# Fitting a minibinder to an acidic helical surface

How does a small protein hold on to a surface crowded with carboxylates? Aspartate and glutamate offer charged partners, but they are also well satisfied by water, and burying them has a cost. That was the problem posed by this target, a bacterial ferritin-like domain-containing protein, whose mostly helical site mixed acidic residues with a few lysines and nonpolar side chains.

The target sequence: MSDKLKNLQDLLEHQIKDLYSAESQIIAALPKMVNKATNQKLKDAFNTHLKETEEQKSRLEEICSKLGIKPGGEKCKAMEGIIKEAASFMDEKAEEAVMDAGLIAEAQRVEHYEITGYGTAHRYADQLGHKEVADLLAKTLEEEKDTDEILNDLAIETINVQAEKA

The starting binder, 67 residues long: LMAYLREVARAGRSEEVADELRRVARRRLGRDTTSAPLAFLRIAYRARRHPEGYSPDRILALVERVQ

Modelled complex:
């Protein structure tokens, strides 16, 4: 159990530790999603995002160094729940295109959790005057927004169309 | 693609170039054998959110490097 959250700085640090746990869990999950996907563009999108997520985890380590805190010690229960749902979905029997469509649905839940988390942490860091920390958080936020939009386009333009015909 | 985007860039702003790039990339997601449209979408979405950092010429240069 952590000590009392007394101020915005404590809340920022709490958010950073939550995000670090989330990124660690996503790194473990993405290879499984790549292997389960059939559509090559979806596989490529997941692989690119895996590399981005590894960098984002390292970026959080840099943030923690700048703030004088350790990155670990907390578990993100929300991301655990999202990833458990994705794992259960991947165990379902489904046509390949239907599996791909569902993988996008699970992945976009991940992305929106991260968009909210990084957006919130960025606003805290900005308010507190932590310019370098805020810039690092914004970089990740932009990457998560890009990934969400790309996954959405894949679903709309091709994968959901294929799943409808399946 | 480059010829079309150059024409848009001559008359338009960064946002217009980004929007047309996105439109073309979205149509190509189901057609292209490569994942180049994914890279085009990254460029387009980033440029749309930050037009002041993405001149039409910069957008064109980034697209050319993908191809």
């Amino acid at each position: 159990m952590s000590d009392k959250l007394k101020n915005l700085q404590d809340l920022l640090e709490h958010q950073i530790k939550d995000l670090y746990s989330a990124e660690s869990q996503i790194i473990a999950a993405l290879p499984k999603m790549v292997n389960k996907a059939t559509n090559q563009k979806l596989k490529d999108a997941f692989n690119t995002h895996l590399k981005e997520t590894e960098e984002q985890k390292s970026r959080l380590e840099e943030i923690c160094s700048k703030l004088g805190i350790k990155p670990g010690g907390e578990k993100c229960k929300a991301m655990e729940g999202i990833i458990k749902e994705a794992a259960s979905f991947m165990d379902e029997k489904a046509e390949e295109a239907v599996m791909d469509a569902g993988l996008i649905a699970e992945a976009q839940r991940v992305e929106h959790y991260e968009i909210t988390g990084y957006g919130t942490a960025h606003r805290y860091a900005d308010q507190l005057g932590h310019k370098e920390v805020a810039d690092l958080l914004a970089k990740t936020l932009e990457e998560e927004k890009d990934t969400d939009e790309i996954l959405n386009d894949l679903a709309i333009e091709t994968i959901n169309v294929q799943a409808e015909k399946a | 693609l480059m010829a079309y985007l150059r024409e848009v860039a001559r008359a338009g702003r960064s946002e217009e170039v980004a929007d047309e790039l996105r439109r073309v990339a979205r149509r190509r997601l189901g057609r292209d054998t490569t994942s180049a449209p994914l890279a085009f979408l990254r460029i387009a979405y980033r440029a749309r959110r930050h037009p002041e950092g993405y001149s039409p010429d910069r957008i064109l240069a980034l697209v050319e490097r993908v191809q």

Nothing here was measured: all structures and effects on binding were predicted by computation. Each step made one substitution in the template, meaning the best design up to that point.

## The approach to Glu157 and Asp44

Step 1 was G30D, at a glycine in the binder's second helix that only grazed the target's Thr158. The ranking was essentially unchanged, and the template stayed. Asp30 packed against Thr158 and hydrogen-bonded to it, and binder Pro37 met target Lys41, but binder Ser35 lost its hydrogen bond to target Asp44. Gains and losses may have cancelled.

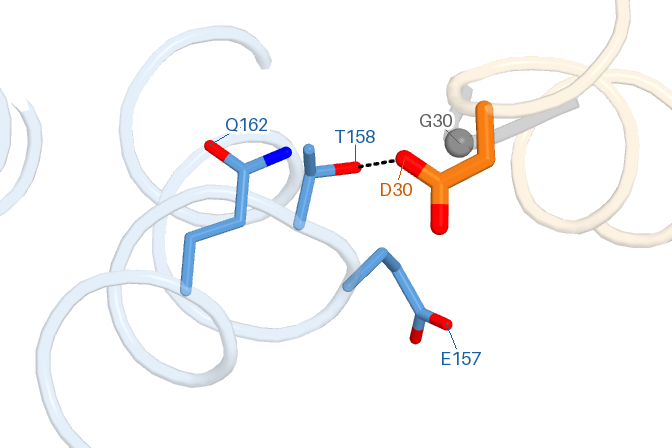
G30D near Glu157, Thr158 and Gln162, with the old side chain in gray, the new one in orange and target residues in blue. The close-ups each come from a single predicted structure, whose polar contacts are dashed; the description keeps to bonds found in a majority of the models.

Step 2, R26K, changed an arginine on the same helix that lay against the target's Asp153 and Glu157 and formed a salt bridge with Asp153. Predicted affinity was far lower. No reliable binding pose emerged. Since lysine kept the charge, arginine's reach and its broad, hydrogen-bonding guanidinium group probably mattered.

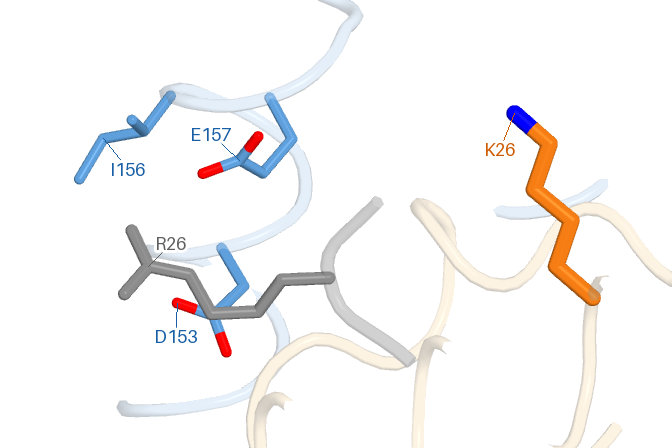
R26K, laid onto the template's pose, with target Asp153, Ile156 and Glu157.

In step 3 came S35T, at the third-helix serine that touched and hydrogen-bonded to target Asp44. The variant underperformed badly in silico and could not be placed with confidence. Threonine retained a hydroxyl, so its extra methyl group may have been hard to accommodate.

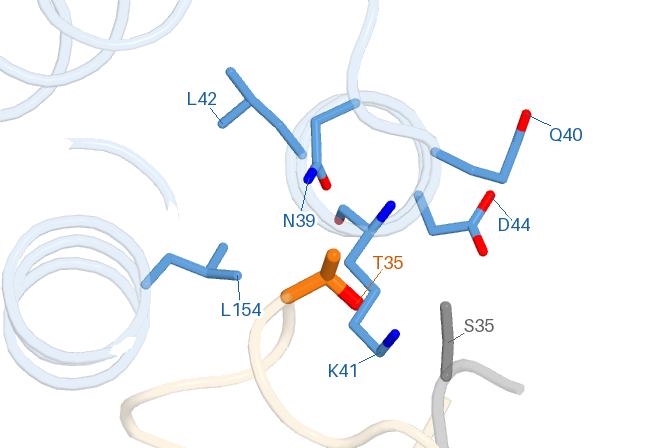
S35T, superimposed on the template's pose, near target Lys41, Asp44 and Leu154.

## The face around Asp153 and Asp146

Step 4 made Y45V in the third helix, where the tyrosine rested on target Glu149 and Asp153 and hydrogen-bonded to the latter. The modelled interface improved, and this became the template. Val45 packed against Asp146 and Glu149, while binder Arg22 gained salt bridges to Glu149 and Asp153. Removing the ring plausibly gave that arginine access to both carboxylates, so a smaller residue could help by making room for a neighbour.

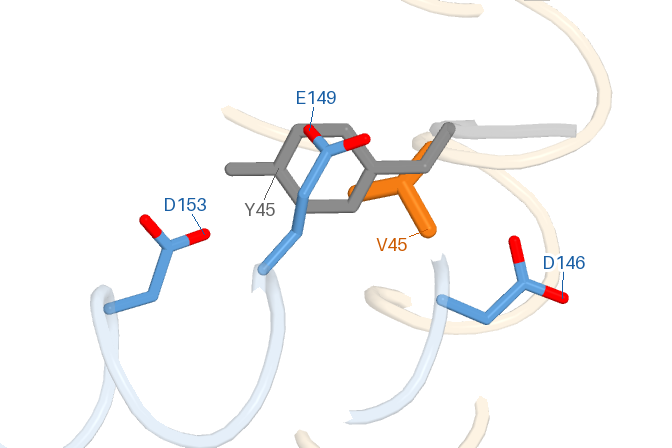
Y45V with target Asp146, Glu149 and Asp153.

Step 5 was L29N. This second-helix leucine lay against target Asp153, Leu154 and Glu157, and its backbone hydrogen-bonded to Lys41. The substitution ranked far lower, with no dependable pose. Asparagine is similar in size but polar, and was presumably a poor partner for the nonpolar Leu154.

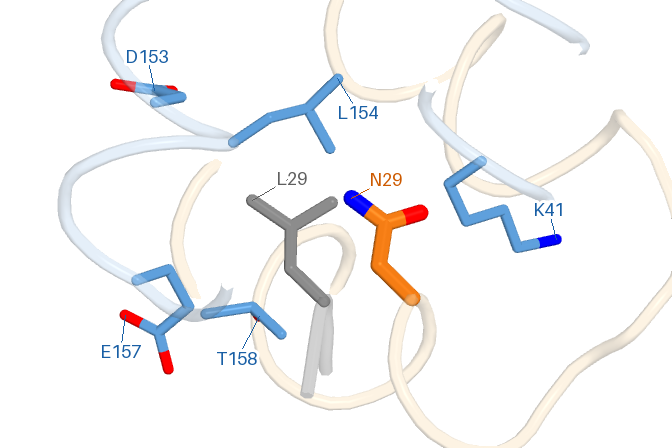
L29N among target Lys41, Asp153, Leu154 and Glu157.

For step 6, R46H replaced a third-helix arginine that touched target Glu142 and Asp146, forming a salt bridge with Asp146. The result was inferior by the score. His46 made only a hydrogen bond to Asp146, although binder Arg42 gained contact with target Thr48. A shorter, mostly neutral side chain probably served this acidic patch less well.

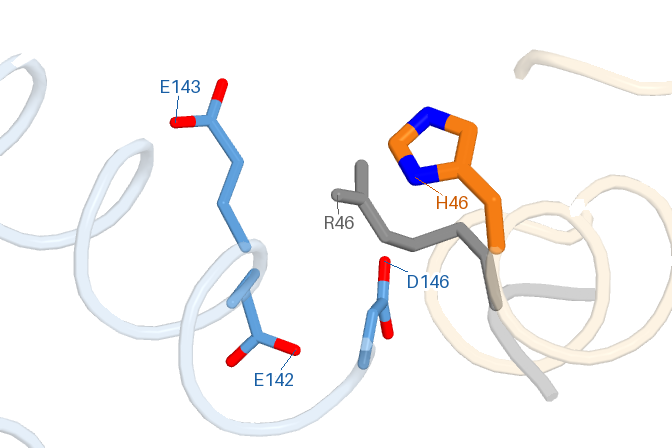
R46H beside target Glu142, Glu143 and Asp146.

## Around Lys41 and across to Glu149

Step 7 tried L38F, at a third-helix leucine that packed against target Lys41. The modelled interface deteriorated sharply, leaving the pose uncertain. Phenylalanine is also nonpolar, which suggested a problem of size or shape.

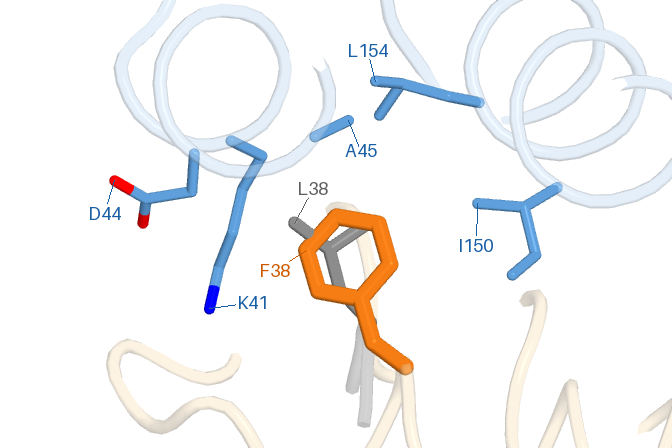
L38F with target Lys41, Ala45, Ile150 and Leu154.

Step 8, L38E, put an acid in place of the same leucine next to target Lys41. Predicted affinity fell a long way. Again there was no trustworthy pose. An ion pair with the lysine was conceivable, but a carboxylate likely suited neither the nearby Asp44 nor the nonpolar Ile150 and Leu154.

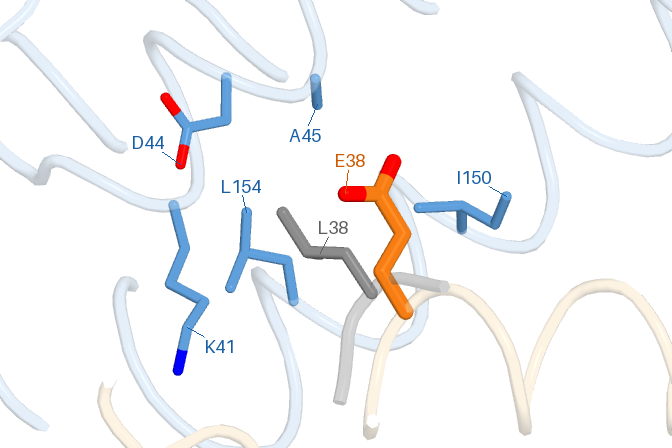
L38E with target Lys41, Asp44, Ile150 and Leu154.

Step 9 was R22F, at the second-helix arginine now paired with target Glu149 and Asp153. It ranked far below the template. Phe22 merely rested on Asp153, and binder Leu41 lost its contact with that residue. New contacts elsewhere, including a salt bridge from binder Arg46 to target Glu52, apparently could not replace Arg22's ion pairs.

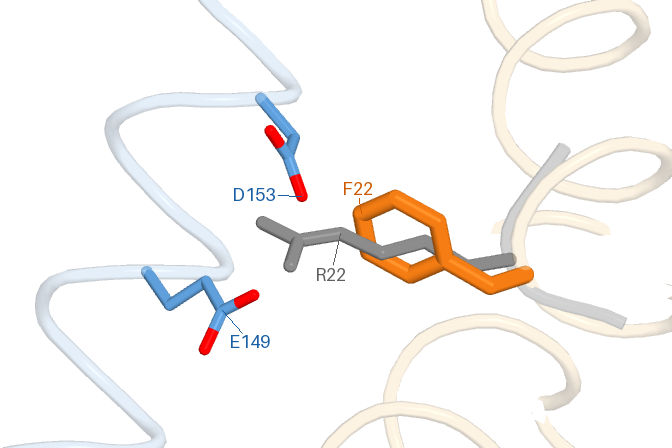
R22F facing target Glu149 and Asp153.

In step 10, T33Y enlarged a binder loop residue that only brushed target Lys41. This proved greatly inferior by the score. Tyr33 hardly reached the lysine either, and binder Arg46 lost contact with target Glu142. These small changes did not explain so large a drop.

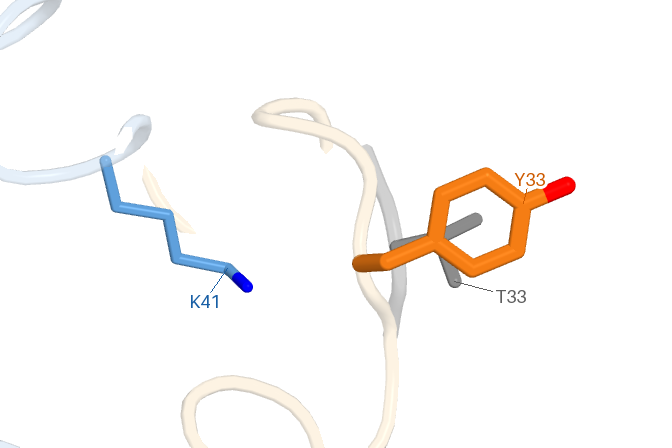
T33Y near target Lys41.

## From Thr48 and Ile150 to Thr158

Step 11, S35Y, returned to the binder serine that hydrogen-bonded to target Asp44. The variant underperformed by a wide margin in silico. Tyr35 packed on Asp44 and hydrogen-bonded to Thr48 instead. Taken with the threonine result, this suggested that the position needed a small side chain, and that a hydroxyl alone was insufficient.

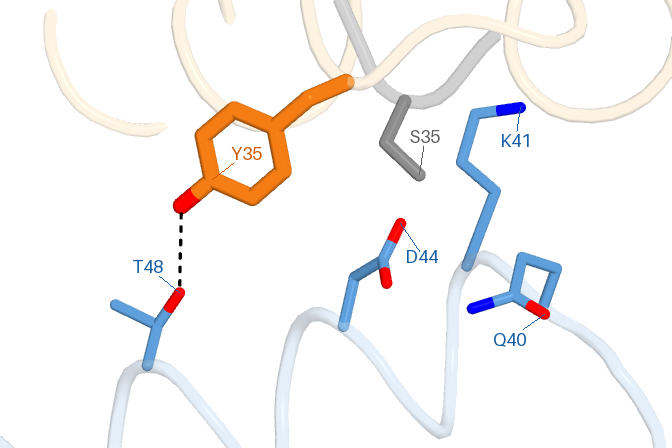
S35Y with target Lys41, Asp44 and Thr48.

Step 12 made R42Y in the third helix, where the arginine touched target Ile150 and by now formed a salt bridge with Glu52. Predicted affinity was higher, and the substitution joined Y45V in the template. Tyr42 packed against Thr48 and Ile150, binder Val45 also reached Ile150, and binder Leu29 gained packing on Lys41. Binder Arg46 left Glu142 and Asp146 to pair with Glu52. The ring probably covered the uncharged patch better, while the neighbouring arginine took over its predecessor's ionic role.

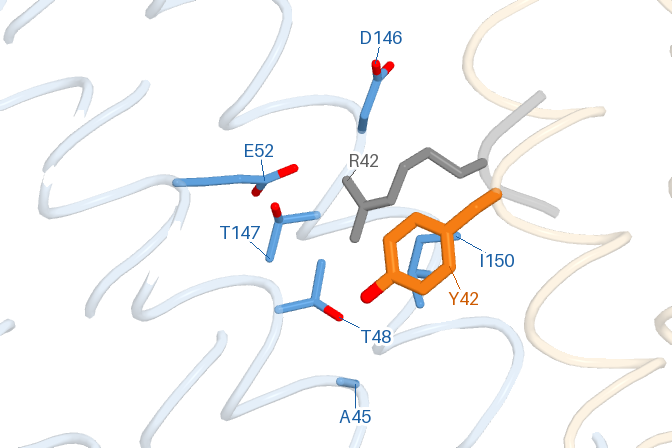
R42Y with target Thr48, Glu52 and Ile150.

Step 13 repeated G30D, with the glycine still just skimming target Thr158. This time the variant ranked higher and became the template. Asp30 packed on Thr158 and hydrogen-bonded to both Thr158 and Gln162, with no losses elsewhere. The intervening substitutions may have shifted the binder enough to bring the glutamine within reach. The value of a substitution thus depended on its background.

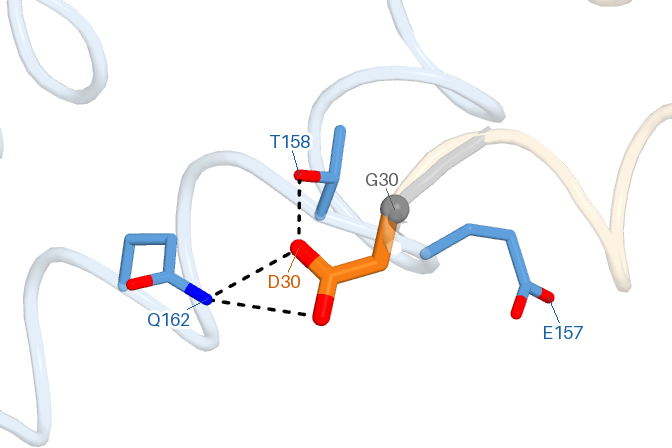
G30D with target Glu157, Thr158 and Gln162.

## The Lys41 contact and the outlying helices

Step 14 was L38T, again at the leucine resting on target Lys41. The modelled interface deteriorated markedly. Thr38 touched Asp44 instead. Despite some new contacts, binder Leu29 lost its packing on Lys41 and Asp153, and binder Arg26 lost a salt bridge it had formed with Glu157. The shorter residue seemed to let the binder settle differently, disturbing the neighbouring helix.

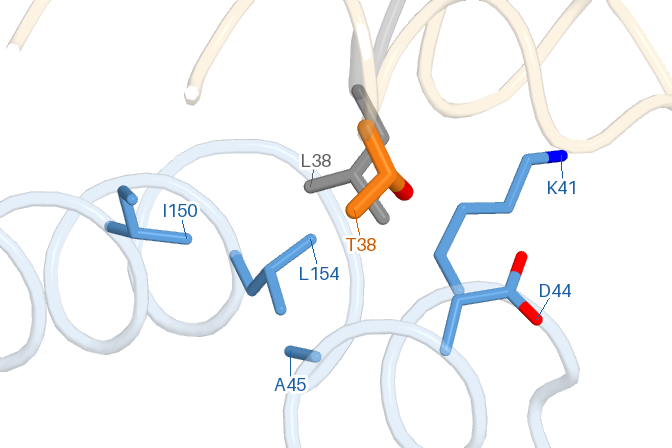
L38T with target Lys41, Asp44, Ile150 and Leu154.

Step 15, R65E, reversed a charge in the binder's fourth helix, at a residue with no persistent target contact. The score hardly moved, and the template was kept. Glu65 made no lasting contact either, and was presumably too distant for its charge to matter.

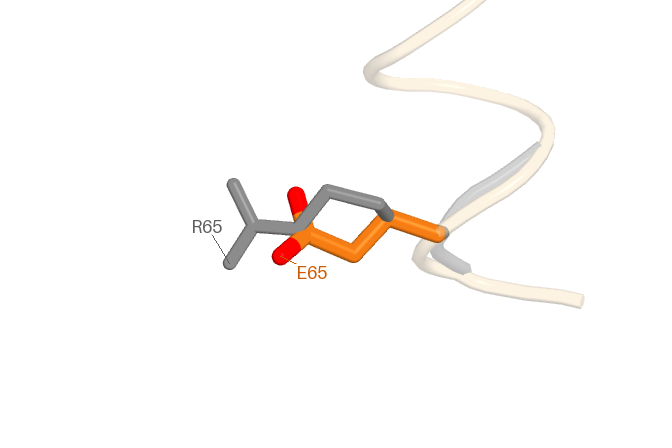
R65E, with no target residue close enough to draw.

In step 16, L38R placed a positive charge at the leucine beside target Lys41. Predicted affinity was much lower, and no convincing pose was found. Repulsion from the lysine may have contributed. Yet aromatic, acidic, small polar and basic replacements had all fared poorly, pointing to a need for leucine's combination of shape and nonpolar character.

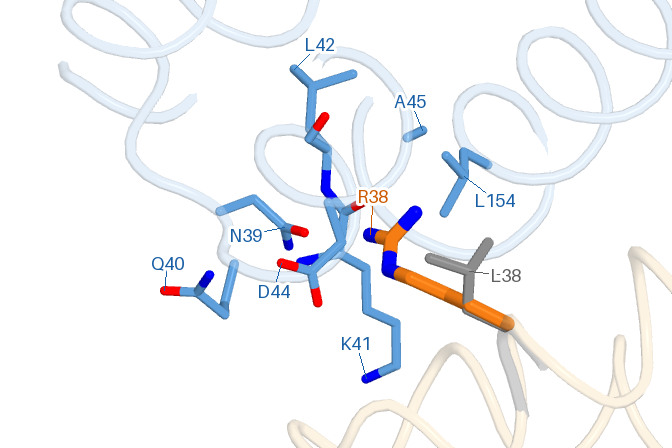
L38R, laid onto the template's pose, near target Lys41, Asp44 and Leu154.

Step 17 made E7A in the binder's first helix, where the glutamate had no stable contact with the target. It ranked about level with the template, which was retained. Ala7 likewise stayed clear of the target, consistent with a position outside the interface.

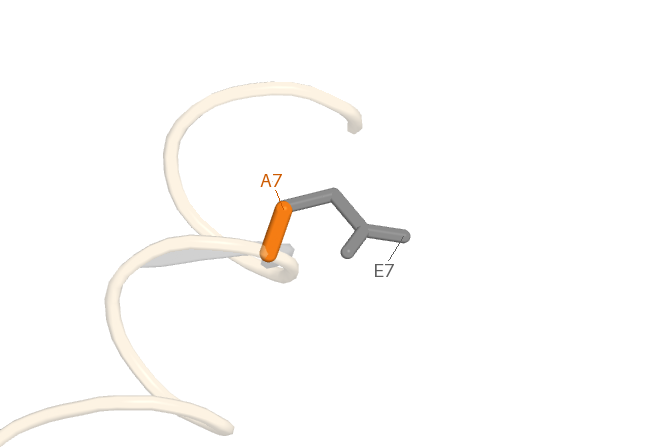
E7A, with no target residue near enough to be shown.

## What this surface asked of a binder

The best design came from step 13 and carried Y45V, R42Y and G30D. It ranked far higher than the starting binder, and its interface was predicted with confidence.

Its sequence: LMAYLREVARAGRSEEVADELRRVARRRLDRDTTSAPLAFLYIAVRARRHPEGYSPDRILALVERVQ

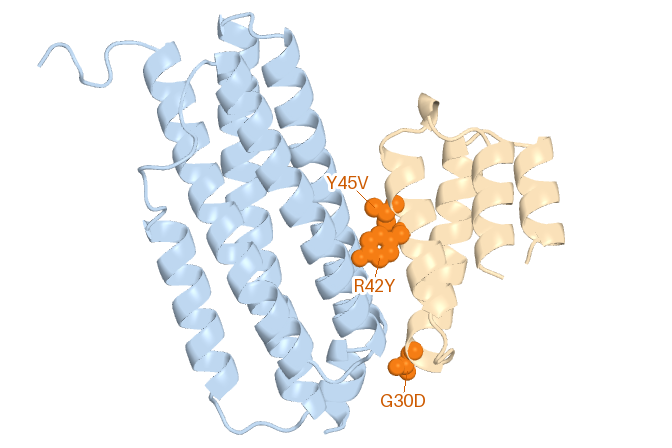
The whole final complex, with the target in pale blue, the binder in pale orange and the side chains that differ from the start as orange spheres.

The predictions favored arginines facing the target's acids: binder Arg22 against Glu149 and Asp153, Arg26 against Asp153 and Glu157, and Arg46 against Glu52. Binder Arg49 also paired with Asp146 and Glu149, though it was never varied.

Alongside those charges, they favored well-fitted uncharged residues: binder Leu29 against Leu154 and Lys41, Leu38 against Lys41, and Tyr42 over Thr48 and Ile150. A compact Val45 appeared to leave room for Arg22. At the edges, position 35 did best as serine, and Asp30 helped once it could hydrogen-bond to both Thr158 and Gln162.

The predictions argued against replacing either of those leucines, enlarging positions 33 or 35, or exchanging Arg22, Arg26 or Arg46, even for lysine in the case of Arg26. Altering the distant charges at binder positions 7 and 65 made little difference. Positive charge was expected to help where it directly met a carboxylate, with nonpolar packing over the target's uncharged patches.